The target is an acetyltransferase from a Chitinophagaceae bacterium.

Target sequence: MAALKQNGYFIAVGDNGLRKKIYDSLQGKNITPVNAIHPSAIIDGSVKIAAGGIMIAANVTINPLAEIANGAICNTGCIIEHECIVGEFAHIGPGAVLCGNVKIGEGSFVGAHAVIKQGITIGKNAMIGAGAVVVKNVPDGATVMGVPAK

Starting minibinder: DEIEIEEPETVPVEDLEEVLAEAEDGEILRKGVRIFKEQGYKMVIVVKKDKKTKKIVGFVLILN

Here is the predicted structure of the unmutated complex.
Amino acid sequence: MAALKQNGYFIAVGDNGLRKKIYDSLQGKNITPVNAIHPSAIIDGSVKIAAGGIMIAANVTINPLAEIANGAICNTGCIIEHECIVGEFAHIGPGAVLCGNVKIGEGSFVGAHAVIKQGITIGKNAMIGAGAVVVKNVPDGATVMGVPAK
Amino acid sequence: DEIEIEEPETVPVEDLEEVLAEAEDGEILRKGVRIFKEQGYKMVIVVKKDKKTKKIVGFVLILN
């Protein structure tokens, strides 16, 4: 029996900017970030998951060659299709679907049950409304919503 | 706009529901505690408050 869970931390903050700020403030301390990965998540063996405080919630599916960066939240039941890149401190909302080859910029929020079309790039610090269907790239800092999102 | 974080408080994880009652958004905390508890971690909750408003703005789980 091993006590393998010493000196770890997890930043339990929904706000992407604040989560990043706290993460940055903890670098260099004698404390190690730990990923929170629900056992029901189905994650292909080729997926690259960074070591820095990622949450992957229940019933998440992450398909081959996707990359999940430090501090990202992949929330309940979201689907991250093949070759997606989820940027640092991004939040993929519950039930959202990233189709193949989608890139989510750092700090961006994808609302619950939104669908991002194959090949789309979402910029940094963007906000995608719940239930939106995104069919065009979204620039940094933009908020889009609706079907189709605009 | 930068949030000033006042001196952190620690709360035993057994008081989770009391902590959540005072938080505006505790979703990630609740999910994190459940995940780590199932994996056998012992935890302490560090509460982050905004210095100006005194409102809870976030949490850090310290894992053992």

All structures and binding outcomes here are predicted from computer models of the complex, not measured.

The first design puts asparagine in place of Leu61, on the binder's third strand. The leucine rests against target Phe10 and shares a backbone hydrogen bond with it. The modelled interaction gets far weaker, so the starting sequence remains the baseline. No reliable binding pose emerges, perhaps because a polar amide is a poor partner for the aromatic ring.

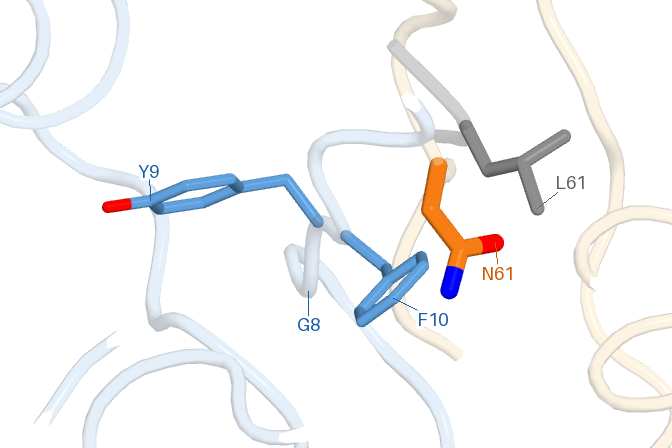
Asparagine (orange) in place of Leu61 (gray), overlaid on the earlier pose beside target Gly8, Tyr9 and Phe10 (blue). The close-ups each come from a single predicted structure, whose polar contacts are dashed; only those that persist from model to model count as bonds in the text.

The next design combines glutamate in place of Ile3, isoleucine in place of Glu38 and histidine in place of Ile62. Ile3, in the opening loop, hydrogen-bonds through its backbone to target Lys21. Glu38, on the second helix, grazes target Pro39, while Ile62, on the third strand, brushes target Gly8, Tyr9 and Ile31. The predicted loss is large, and the edits are dropped. The binder cannot be placed with confidence, and no single edit can be blamed.

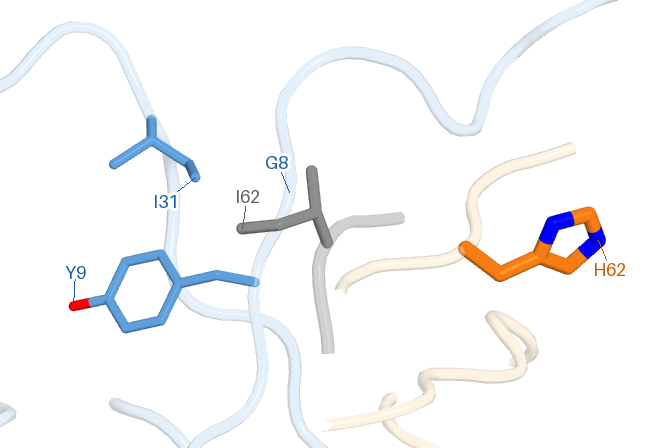
Histidine in place of Ile62, overlaid on the earlier pose with target Gly8, Tyr9 and Ile31.

Alanine in place of Gly32 alters a second-helix residue that only skims target Met55. This design scores above the baseline and replaces it. The new methyl group sits against target Phe10, probably filling a small hydrophobic gap. Alanine also favors a helix more than glycine does, which may contribute.

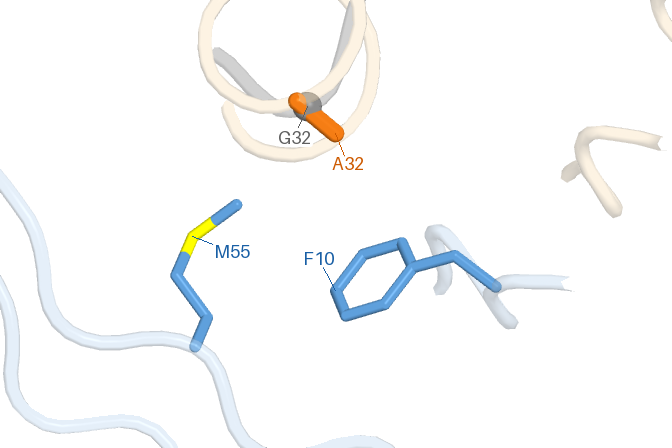
Alanine in place of Gly32, with target Phe10 and Met55.

Aspartate in place of Glu2 comes with proline in place of Glu27 and arginine in place of Lys49. Glu2 lightly touches target Lys21, Glu27 hydrogen-bonds from the second helix to target Asn75, and second-strand Lys49 has no lasting target contact. Predicted binding is about the same, and the baseline stays. None of the new residues holds a contact. Binder Ile3 also loses its bond to Lys21, and binder Ile28 its packing against target Phe10, suggesting that these interactions are dispensable.

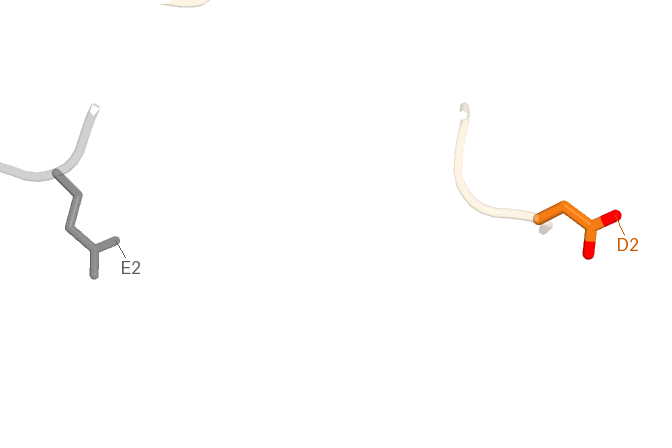
Aspartate in place of Glu2, with the old binder overlaid on the new pose.

Valine in place of Ile3 shortens the loop residue bonded to target Lys21. The edit is predicted to be harmless but is not kept. The hydrogen bond survives, as expected for one made by the backbone.

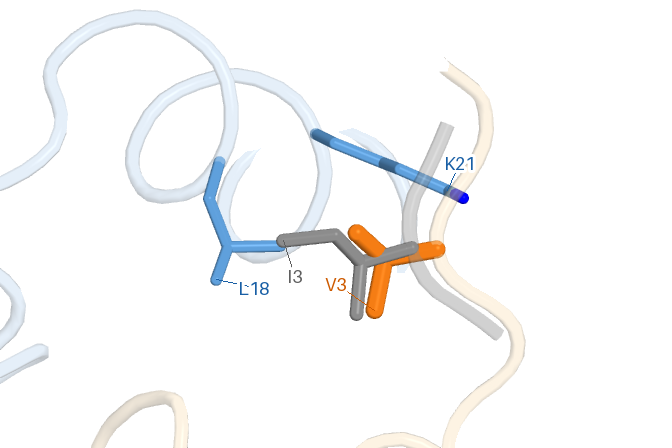
Valine in place of Ile3, with target Leu18 and Lys21.

Further along that loop, glutamate in place of Ile5 puts a charge where the binder grazes Leu18 on a target helix. The design scores level with the baseline and is set aside. Glu5 finds no steady partner, and the bond from Ile3 to target Lys21 disappears, again at little apparent cost.

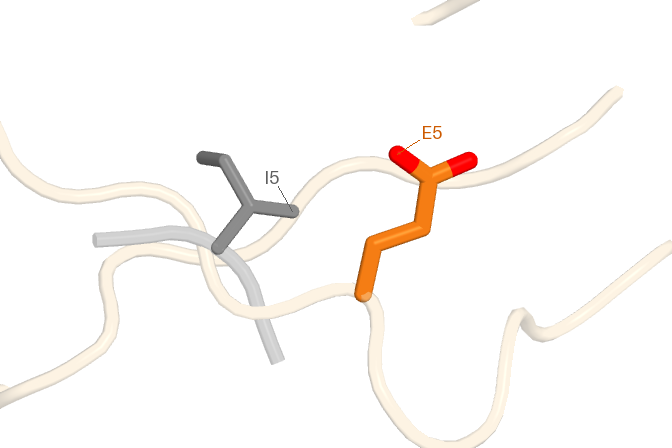
Glutamate in place of Ile5, with the old binder overlaid on the new pose.

Another design has phenylalanine in place of Lys31, asparagine in place of Gln39 and leucine in place of Val57. On the second helix, Lys31 lies against target Met55 and hydrogen-bonds to target Asn75 and Thr76, while Gln39 brushes target Ile37. Third-strand Val57 contacts target Leu18. Together the edits are predicted to be very harmful, and they are discarded. There is no trustworthy pose to inspect. A phenyl ring cannot supply lysine's hydrogen bonds, though the other edits may matter too.

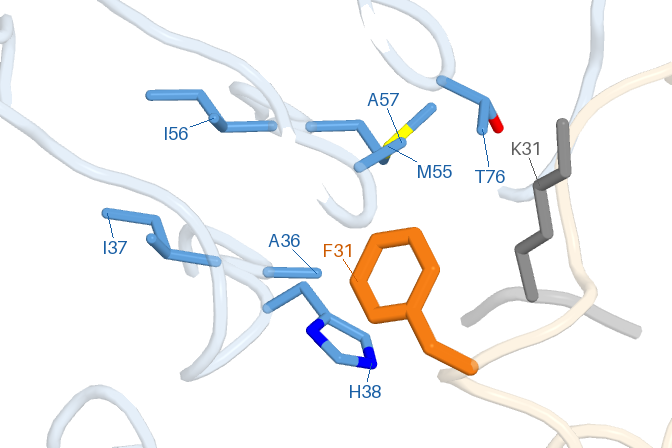
Phenylalanine in place of Lys31, with target residues including His38, Met55 and Thr76.

Isoleucine in place of Lys31 is then combined with asparagine in place of Glu38 and phenylalanine in place of Leu61. On the target, the lysine meets Met55, Asn75 and Thr76, the glutamate skims Pro39, and the leucine pairs with Phe10. The design scores far below the baseline, which stands. Its pose is again uncertain. Lost hydrogen bonds at binder position 31 or crowding at 61 could be responsible.

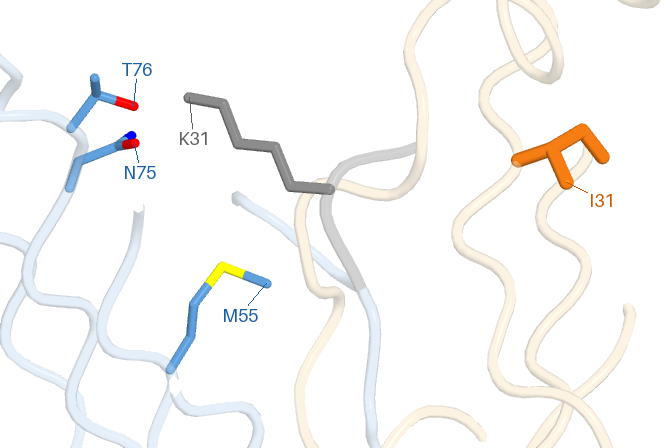
Isoleucine in place of Lys31, overlaid on the earlier pose with target Met55, Asn75 and Thr76.

Phenylalanine in place of Lys48 changes a second-strand residue just within reach of target Ile22. The modelled interaction hardly changes, and the edit is not carried forward. The ring makes no lasting target contact, so hydrophobicity alone seems insufficient here. Binder Ile3 also loses its backbone bond.

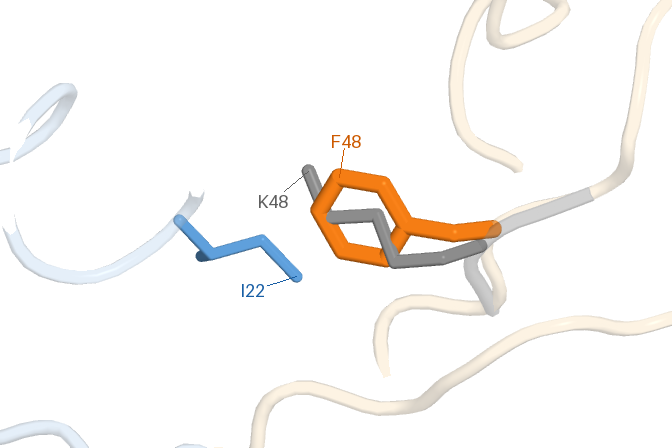
Phenylalanine in place of Lys48, with target Ile22.

Next come leucine in place of Ile5, tyrosine in place of Lys48 and leucine in place of Ile62. The old residues make only glancing target contacts: Ile5 with Leu18, Lys48 with Ile22, and Ile62 with Gly8 and Tyr9. The result is a predicted gain, and all three edits join Ala32 in the baseline. Leu5 now nestles against Leu18 and Tyr48 against Ile22, while Leu62 remains peripheral. Elsewhere, binder Tyr41 gains packing against target Leu4. Better coverage of the target helix's hydrophobic side is a plausible reason, although no edit can be credited alone.

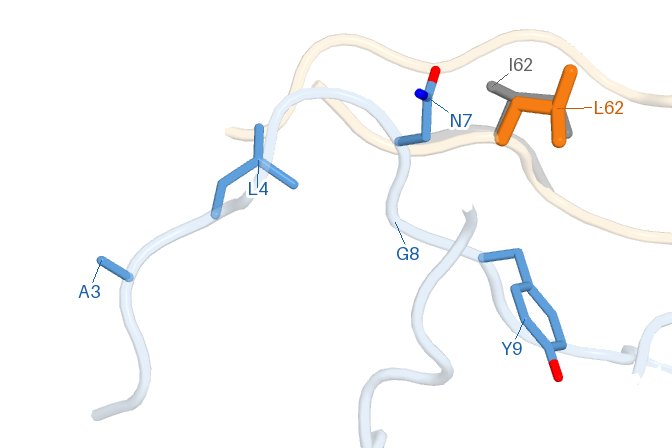
Leucine in place of Ile62, with target residues including Leu4, Gly8 and Tyr9.

Serine in place of Asp1 removes an acidic side chain from the binder's tip, which has no steady target contact. Predicted binding is essentially unchanged, so aspartate stays. The serine brushes target Lys21, probably too lightly to matter.

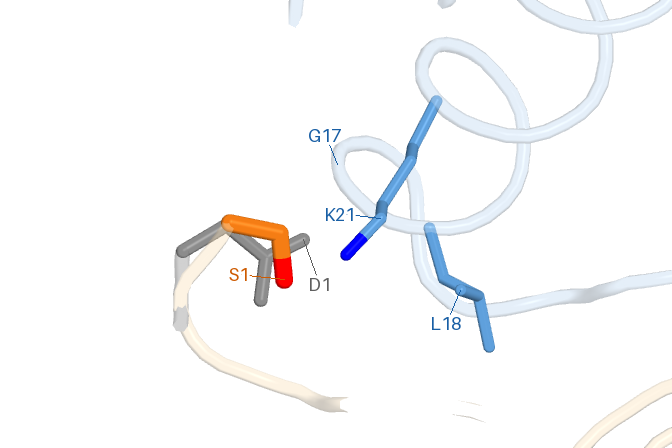
Serine in place of Asp1, with target Gly17, Leu18 and Lys21.

Arginine in place of Glu38 reverses a charge where the second helix grazes target Pro39. The design scores about even with the baseline and is not adopted. Arginine only skims target His38 and Pro39, suggesting an edge position where charge matters little.

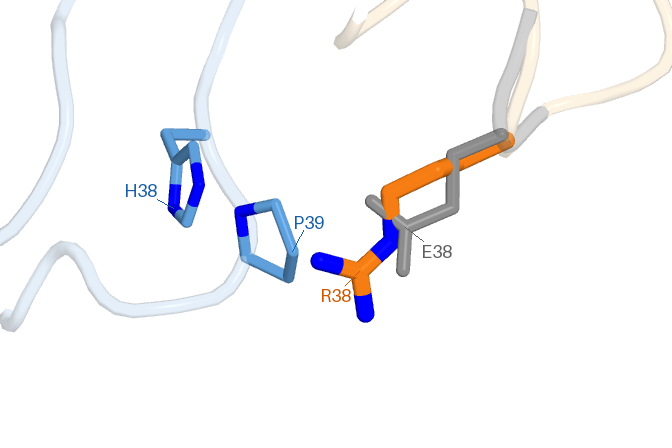
Arginine in place of Glu38, with target His38 and Pro39.

Valine in place of Ile3 returns on the current baseline, where the isoleucine still bonds to target Lys21. There is neither a predicted gain nor a loss, and isoleucine is retained. Valine makes the same backbone bond, so the extra carbon appears unimportant.

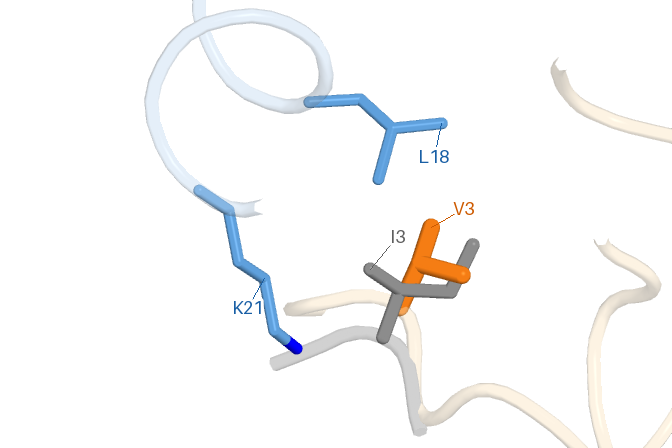
Valine in place of Ile3, beside target Leu18 and Lys21.

Lysine in place of Leu63 alters the end of the third strand. The leucine shares a backbone hydrogen bond with target Gly8 and packs among Gly8, Tyr9 and Val34. The modelled interaction gets weaker, and the baseline holds. Lysine keeps the bond and the contacts with Gly8 and Val34 but loses Tyr9, while binder Tyr41 loses target Leu4. This largely nonpolar patch probably suits a branched hydrocarbon better than a flexible, charged chain.

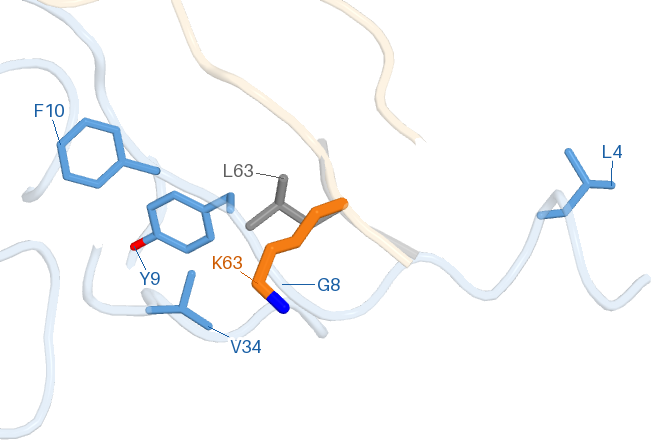
Lysine in place of Leu63, with target Leu4, Gly8, Tyr9, Phe10 and Val34.

Tryptophan in place of Phe36 enlarges a second-helix ring seated against target Phe10, Val34, Asn35 and Ala36. The edit is predicted to be harmful and is dropped. Tryptophan reaches the same residues, but binder Tyr41 loses its packing against target Leu4, as does binder Leu63 against Val34. The bulkier ring may be displacing its neighbors.

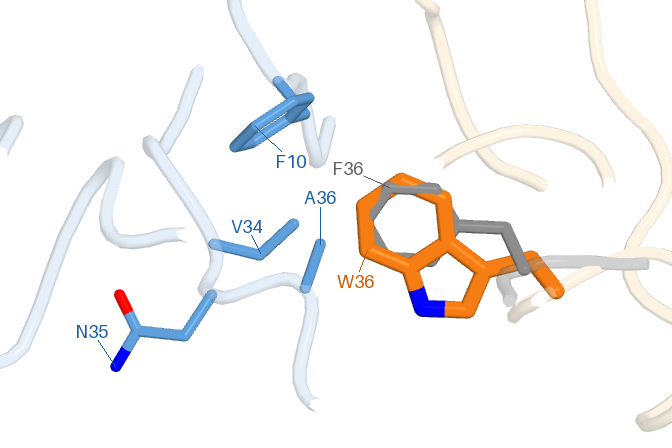
Tryptophan in place of Phe36, with target Phe10, Val34, Asn35 and Ala36.

The third strand then receives aspartate in place of Phe59, isoleucine in place of Leu61 and methionine in place of Leu62. Phe59 and Leu61 pair backbone to backbone with target Ala12 and Phe10, respectively, and Leu62 brushes target Gly8 and Tyr9. This design scores below the baseline and is not kept. The binder shifts, and none of the edited residues holds a target contact. Binder Ile3 settles against target Lys21, Ile22 and Ser25, but binder Leu5, Glu27 and Ile28 lose target Leu18, Asn75 and Met55, respectively. Disrupted strand pairing is the likely cause. Aspartate is a poor strand former, though its effect is not isolated.

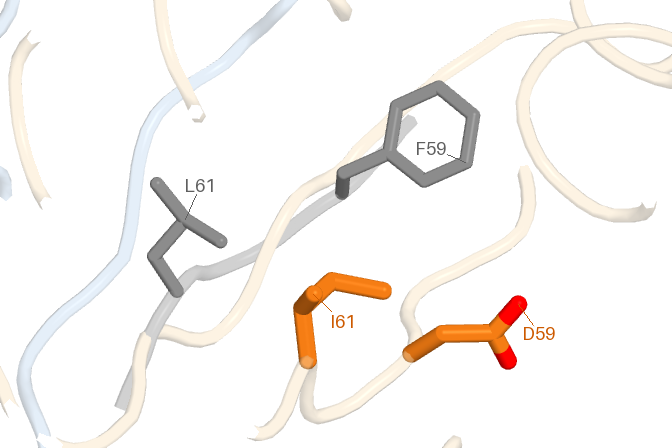
Aspartate in place of Phe59 and isoleucine in place of Leu61, with the old binder overlaid on the new pose.

Glutamate in place of Asp25 is combined with tryptophan in place of Phe36 and phenylalanine in place of Tyr41. Asp25, in a loop, has no steady target partner. Phe36 meets target Phe10 and Val34 through Ala36, and Tyr41, in another loop, leans on target Leu4. The outcome is a predicted loss, leaving the baseline unchanged. Trp36 keeps the old ring's partners, neither Glu25 nor Phe41 holds a contact, and binder Leu63 again loses target Val34. Since tryptophan alone also scores lower, it may be enough to explain this result.

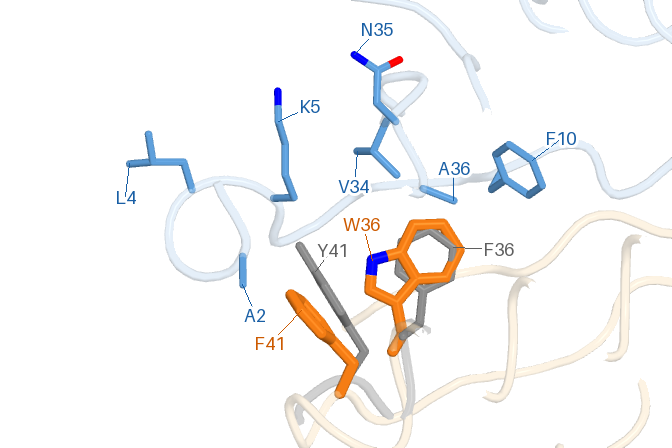
Tryptophan in place of Phe36 and phenylalanine in place of Tyr41, with target residues including Leu4, Phe10 and Val34.

The best design carries leucine in place of Ile5, alanine in place of Gly32, tyrosine in place of Lys48 and leucine in place of Ile62. It scores far above the start, and its interface is predicted with confidence.

Final sequence: DEIELEEPETVPVEDLEEVLAEAEDGEILRKAVRIFKEQGYKMVIVVYKDKKTKKIVGFVLLLN

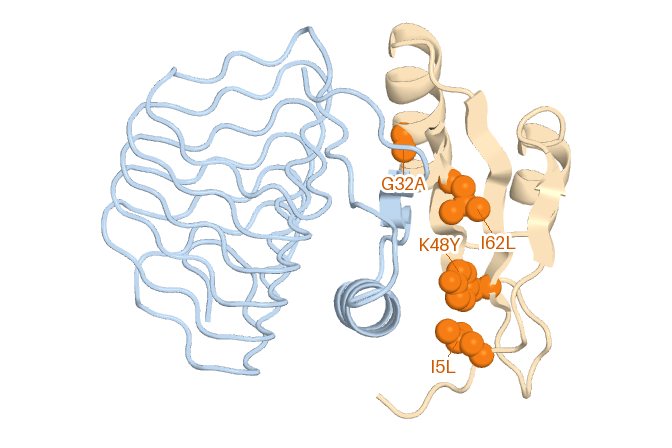
The final complex, with the target pale blue, the binder pale orange and side chains that differ from the start as orange spheres.

The predictions favor a binder that meets this target with both a strand and a helix. Binder positions 59, 61 and 63 pair with the backbone of target Ala12, Phe10 and Gly8, with leucine preferred over the polar replacements tried at 61 and 63. On the helix, hydrophobic Ile28, small Ala32 and aromatic Phe36 gather around target Phe10, while Ile35 covers target Ala36 through His38. Binder Lys31 offers a long chain to target Met55 and hydrogen bonds to Asn75 and Thr76, and both designs that replace it, alongside other edits, score far lower. Binder Leu5 and Tyr48, favored as a set with Leu62, join Val57 in presenting nonpolar surface to target Leu18 and Ile22.

The predictions argue against polar edits along the pairing strand and a larger ring at position 36. They are largely indifferent to serine at binder position 1, valine at 3 and arginine at 38.